# Designing a minibinder against a Lactobacillus DUF4411 family protein

The binder covers a patch of helix and loop on its target, a DUF4411 family protein from Lactobacillus. Aromatic and aliphatic side chains lie there among lysines, an arginine and several glutamates.

Target sequence: MTKYLLDSNCFIEPMKRYYGFKIFPSFWEWFGKEINKTNSLLIVPKCVSNEINVDPNLAQWSQKNLVSVIYDENQDPLIWAEYGKVIKYIQDCGAYKSSSINEWKKIGKADPLLIAIAIKYNYQIVTFEKGSGQFAYDKNNRWNWKGNVGPMGHEPKIPDIARHFGITCLSLFELEKKLNLTI

Starting binder, 67 residues: MKELTEKQQKKMLQIAKKIPIGPIHYFHELLDKKGIDLDSEEFEYILSDEGEKKFIKELKKFAKENQ

All structures and outcomes here are computed from models of the interface, not measured. Each design is compared with the template, the best binder so far.

## The N-terminal loop and first helix

The first design combines E6Q, Q9S and M12F in the binder's first helix. Glu6 rests on target Ile23, and Met12 on target Tyr18. Gln9 touches target Arg17 and Ile23 and hydrogen-bonds to the backbone of target Gly20. The combination is predicted to diminish binding, and no reliable pose emerges. Serine may be too short to reach that backbone, though any of the three changes could be responsible.

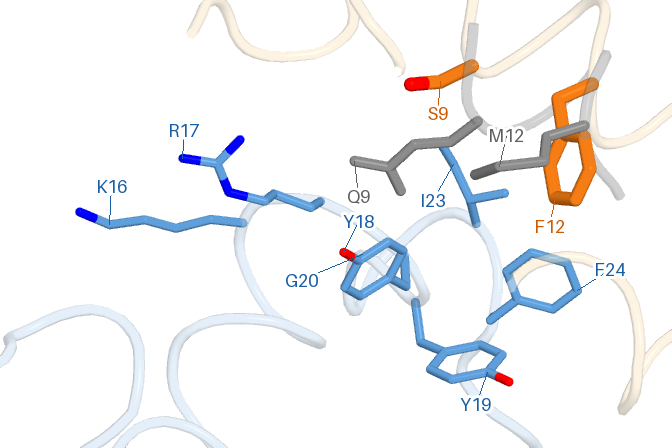
Q9S and M12F near target Arg17, Tyr18, Gly20 and Ile23, with old side chains gray, new ones orange and target residues blue. Only one of the repeated predictions is pictured each time, with dashes for its possible hydrogen bonds; the text counts only contacts that most of the models share.

L4R replaces a loop leucine that lies against target Arg17 and shares a backbone hydrogen bond with target Lys16. This substitution is computed to be unfavorable, leaving the binder's placement uncertain. An arginine here is probably repelled by those two positive neighbors.

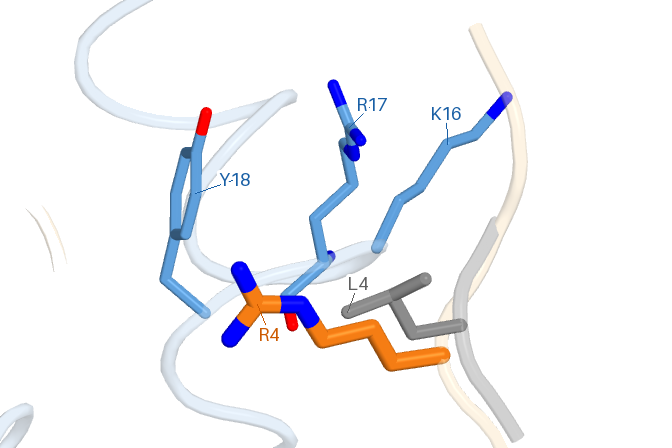
L4R beside target Lys16, Arg17 and Tyr18.

## Where the first two helices meet the target

In the second helix, Y26W enlarges a ring that leans on target Lys177. The change is predicted to be harmless but no real help, so the template keeps tyrosine. Tryptophan touches the same lysine, suggesting that either ring can cover its aliphatic stem.

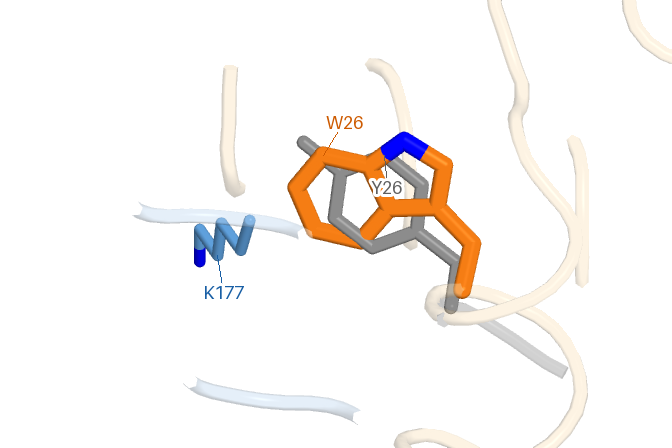
Y26W next to target Lys177.

Q9L, L13D and H28M alter the glutamine bonded to target Gly20, a leucine on target Phe24, and a histidine against target Tyr18 and Phe173. The modelled interaction gets weaker, with no dependable pose. Leucine cannot make glutamine's side-chain hydrogen bond, and aspartate puts charge beside a nonpolar ring, so both are plausible causes.

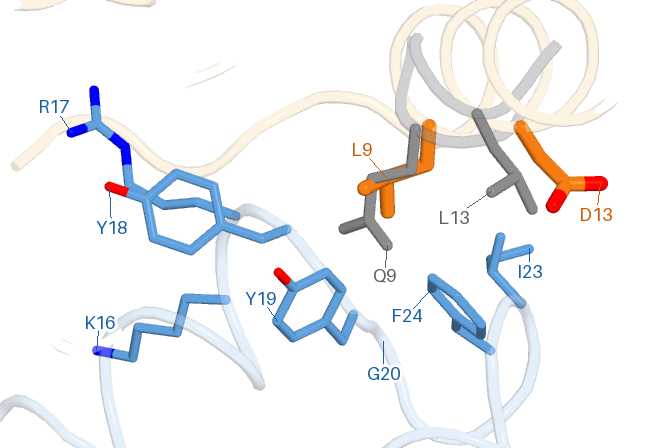
Q9L and L13D, laid onto the template's pose, near target Gly20, Ile23 and Phe24.

Another design pairs L4K and Q9K, both at positions touching target Arg17, with H28F at the contact with target Tyr18 and Phe173. Together they are predicted to be harmful, and the binder finds no clear position. Added positive charge near Arg17 may be the trouble, as with L4R; the phenylalanine's role cannot be separated.

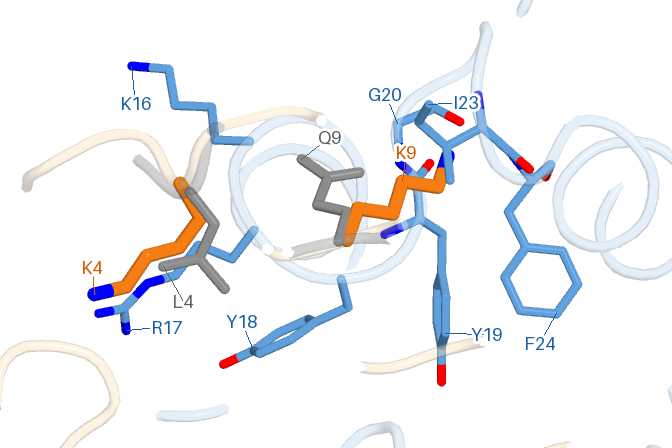
Q9K and L4K, laid onto the template's pose, near target Lys16, Arg17 and Gly20.

## The target's C-terminal region

P23K replaces a binder loop proline that only grazes the target's last residue, Ile183. It is predicted to boost binding greatly, and this design becomes the template. The lysine hydrogen-bonds to target Asn180 and Thr182, while binder Gly22 gains a backbone hydrogen bond with Ile183. Removing proline's rigid ring may let the loop settle against the target's tail.

Contacts shift farther away too. Binder Glu6 now touches target Lys22, and binder Gln9 trades packing on target Arg17 for target Phe24. Binder Glu3 loses its salt bridge to target Lys16.

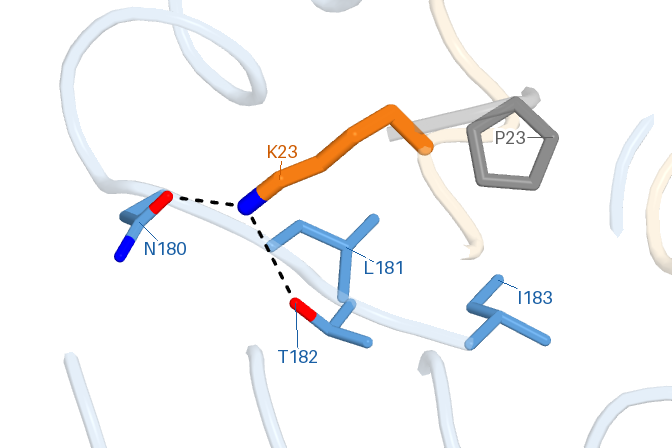
P23K alongside target Asn180, Leu181, Thr182 and Ile183.

N66Q lengthens a fourth-helix residue that makes a backbone hydrogen bond to target Lys177. Predicted binding is essentially unchanged, and Asn66 stays. Glutamine holds no steady target contact, and binder His28 loses touch with target Tyr19, so neither contact seems essential.

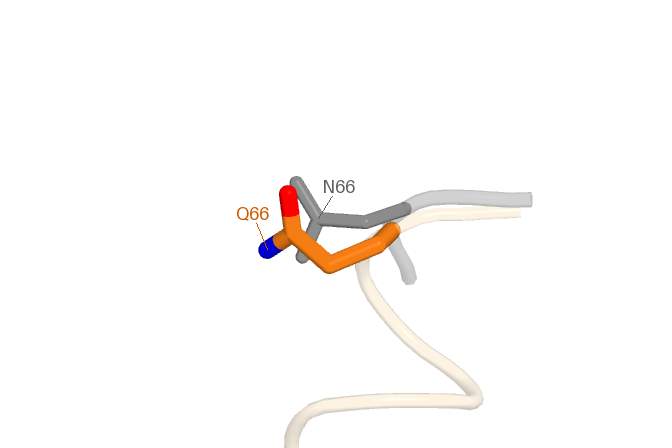
N66Q, with no target residue close enough to be drawn.

L4I, E6D and H25F come together. Binder Leu4 sits at target Lys16 and Arg17, and Glu6 forms a salt bridge with target Lys22 while touching Ile23. His25 lies on target Phe173, Glu176 and Lys177. The set is computed to be favorable and is carried forward. Ile4 and Asp6 preserve their predecessors' contacts, Phe25 additionally reaches target Leu181, and binder Tyr26 picks up packing on Lys177. The larger, nonpolar ring plausibly suits this patch, although it is not tested alone.

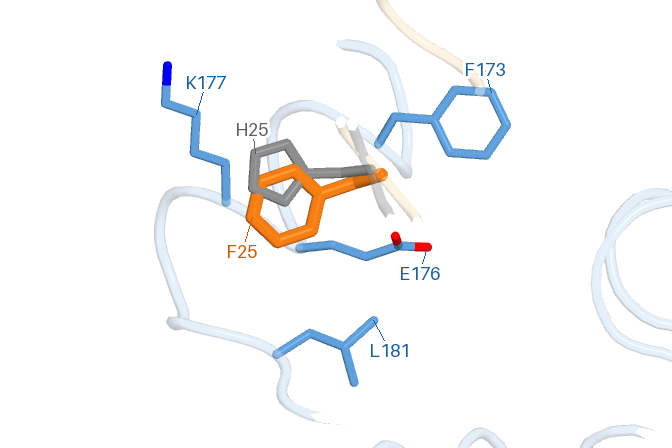
H25F among target Phe173, Glu176, Lys177 and Leu181.

## The target's Arg17 to Phe24 stretch and Lys130

Q9L now appears alone. In this template, binder Gln9 hydrogen-bonds to the backbone of target Arg17 and Gly20 and packs against target Ile23 and Phe24. The modelled interaction gets much weaker. Leucine keeps the packing but loses the hydrogen bonds, and a new salt bridge from binder Glu29 to target Lys177 does not compensate. The site appears to need an amide with enough reach, consistent with the earlier serine and lysine designs.

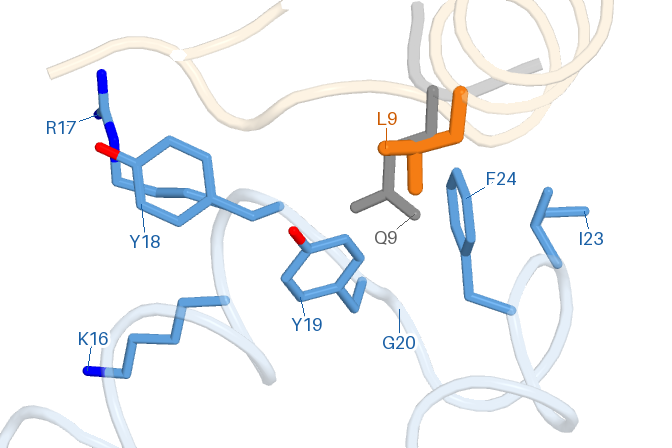
Q9L near target Arg17, Gly20, Ile23 and Phe24.

D6M, Y26D and D32R replace the binder's salt-bridge partners for target Lys22 (Asp6) and Lys130 (Asp32), along with the ring on target Lys177. They are predicted to diminish binding sharply, and no trustworthy pose results. Arg32 would face a like charge, and Asp26 offers little surface for packing; either could contribute.

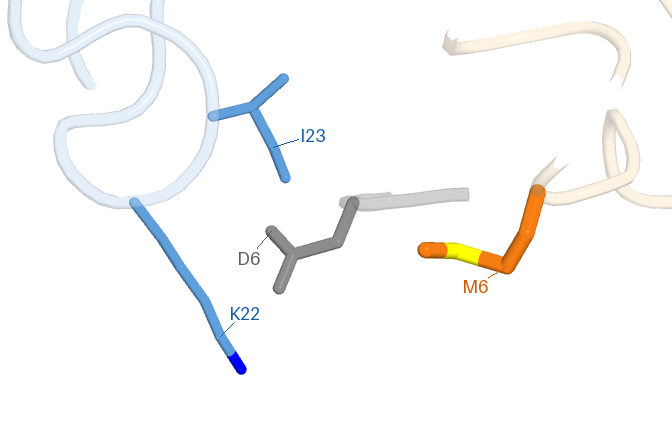
D6M, laid onto the template's pose, beside target Lys22 and Ile23.

D6G, F25G and D32A trim the same two aspartates and the ring that reaches target Leu181. This is computed to be highly unfavorable, with the binding geometry unresolved. Besides removing several contacts at once, the design places glycine in two helices, which may destabilize them.

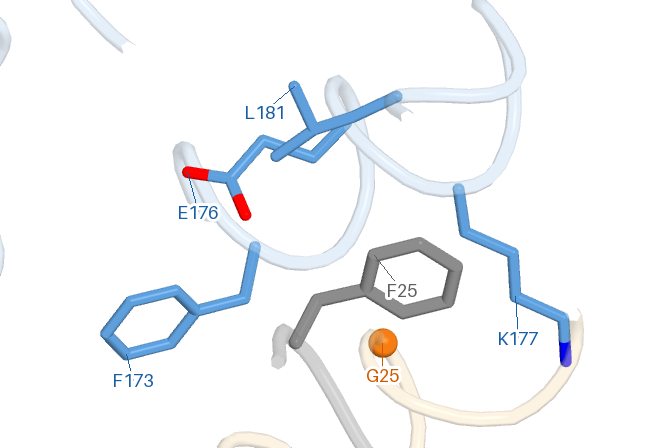
F25G, laid onto the template's pose, facing target Phe173, Glu176, Lys177 and Leu181.

## The rim of the interface

M1Q, D6I and K57A change three separate sites. Binder Met1 touches target Ile12, Glu13, Lys16 and Arg17, Asp6 pairs with target Lys22, and Lys57 has no lasting target contact. The combination is predicted to be helpful and becomes the template. Gln1 packs only on Arg17, Ile6 lies against target Lys22 and Ile23, and Ala57 remains out of contact. The salt bridge is evidently dispensable here, perhaps replaced by nonpolar packing, but the contacts do not establish what drives the gain.

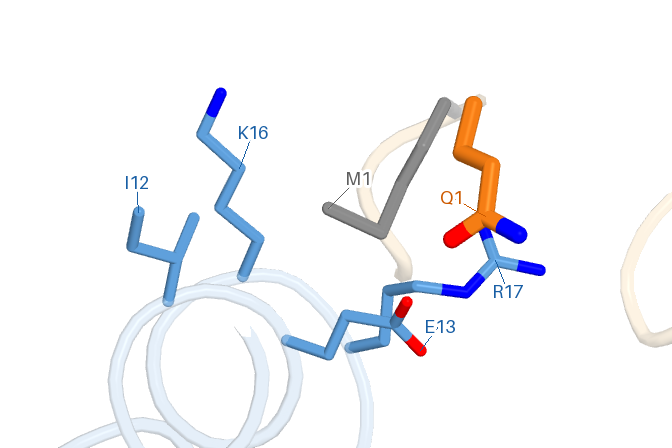
M1Q near target Ile12, Glu13, Lys16 and Arg17.

Next come E3K, I6V and D37L. Binder Glu3 touches target Lys16, Ile6 covers target Lys22 and Ile23, and Asp37 forms a salt bridge with target Arg17. The modelled interaction becomes far weaker, and the pose is unreliable. Losing Arg17's partner or shortening residue 6 might explain it, but their effects cannot be told apart.

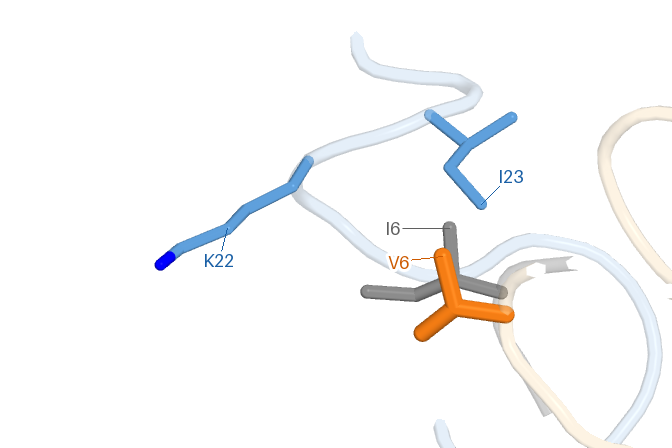
I6V beside target Lys22 and Ile23.

E3R, E29L and D39N remove three acidic binder side chains. Glu3 lies on target Lys16, Glu29 brushes target Phe173, Glu174 and Lys177, and Asp39 pairs with target Arg17. These substitutions are predicted to boost binding, and all three enter the template. Leu29 packs against Phe173 and Glu174, while binder Phe25 lets go of Phe173. Arg3 still touches Lys16, and Asn39 scarcely reaches Arg17. Leucine may help by covering the ring and removing a negative charge near Glu174. Arg3 also shows that a positive charge can be tolerated at that position.

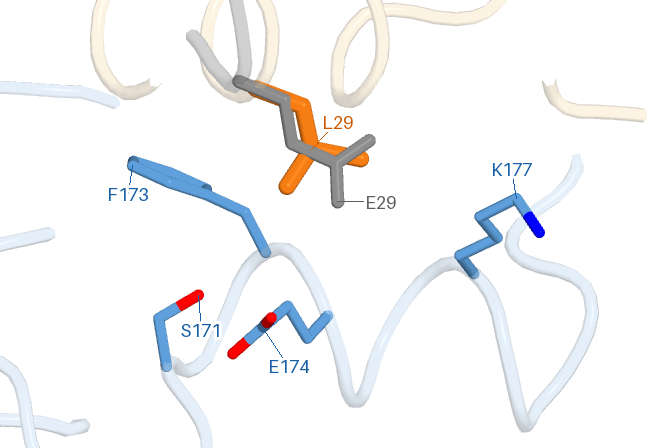
E29L near target Ser171, Phe173, Glu174 and Lys177.

L38Y puts a ring in place of a binder loop leucine that contacts target Arg17 and Tyr18. The change is computed to be neutral, so leucine stays. Tyrosine packs on Tyr18 alone. Binder Ile4 gains Tyr18 but loses its backbone bond to target Lys16, and binder Leu29 gains target Lys177. These gains and losses may cancel.

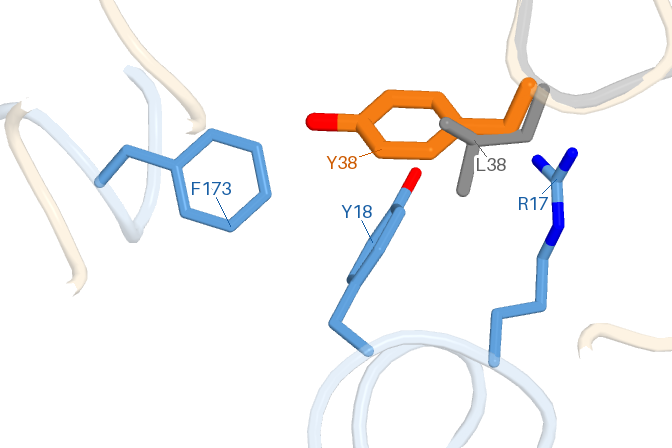
L38Y near target Arg17, Tyr18 and Phe173.

## What the target wants

The best design carries M1Q, E3R, L4I, E6I, P23K, H25F, E29L, D39N and K57A. It has a confidently modelled interface and is predicted to bind far better than the starting binder.

Final sequence: QKRITIKQQKKMLQIAKKIPIGKIFYFHLLLDKKGIDLNSEEFEYILSDEGEKKFIAELKKFAKENQ

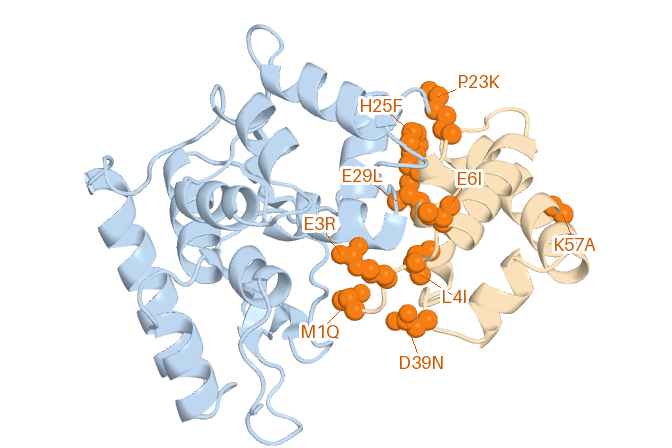
The final complex, with the target pale blue, the binder pale orange and side chains that differ from the start as orange spheres.

The predictions favor glutamine at binder position 9, where it hydrogen-bonds to the target backbone at Gly20. They also favor lysine over proline at binder position 23. Loop shape may be what matters there, since the final model shows no steady contact for that lysine, while neighboring binder Ile24 pairs backbones with target Ile183. These two positions have the strongest evidence from single substitutions.

Support for nonpolar packing comes mostly from combined changes. The favored binder has Ile4 on target Arg17, Ile6 on target Lys22 and Ile23, Phe25 on target Leu181, and Leu29 on target Phe173. It retains Leu13 against target Phe24, His28 against the target's aromatic rings, and Asp32 opposite target Lys130. Either tyrosine or tryptophan serves at position 26, and either leucine or tyrosine at 38.

The predictions argue against positive charge at position 4 and loss of the amide at 9. More tentatively, they disfavor aspartate at packing positions 13 and 26, glycine in the contact helices, and removal of the acidic side chains at 32 and 37.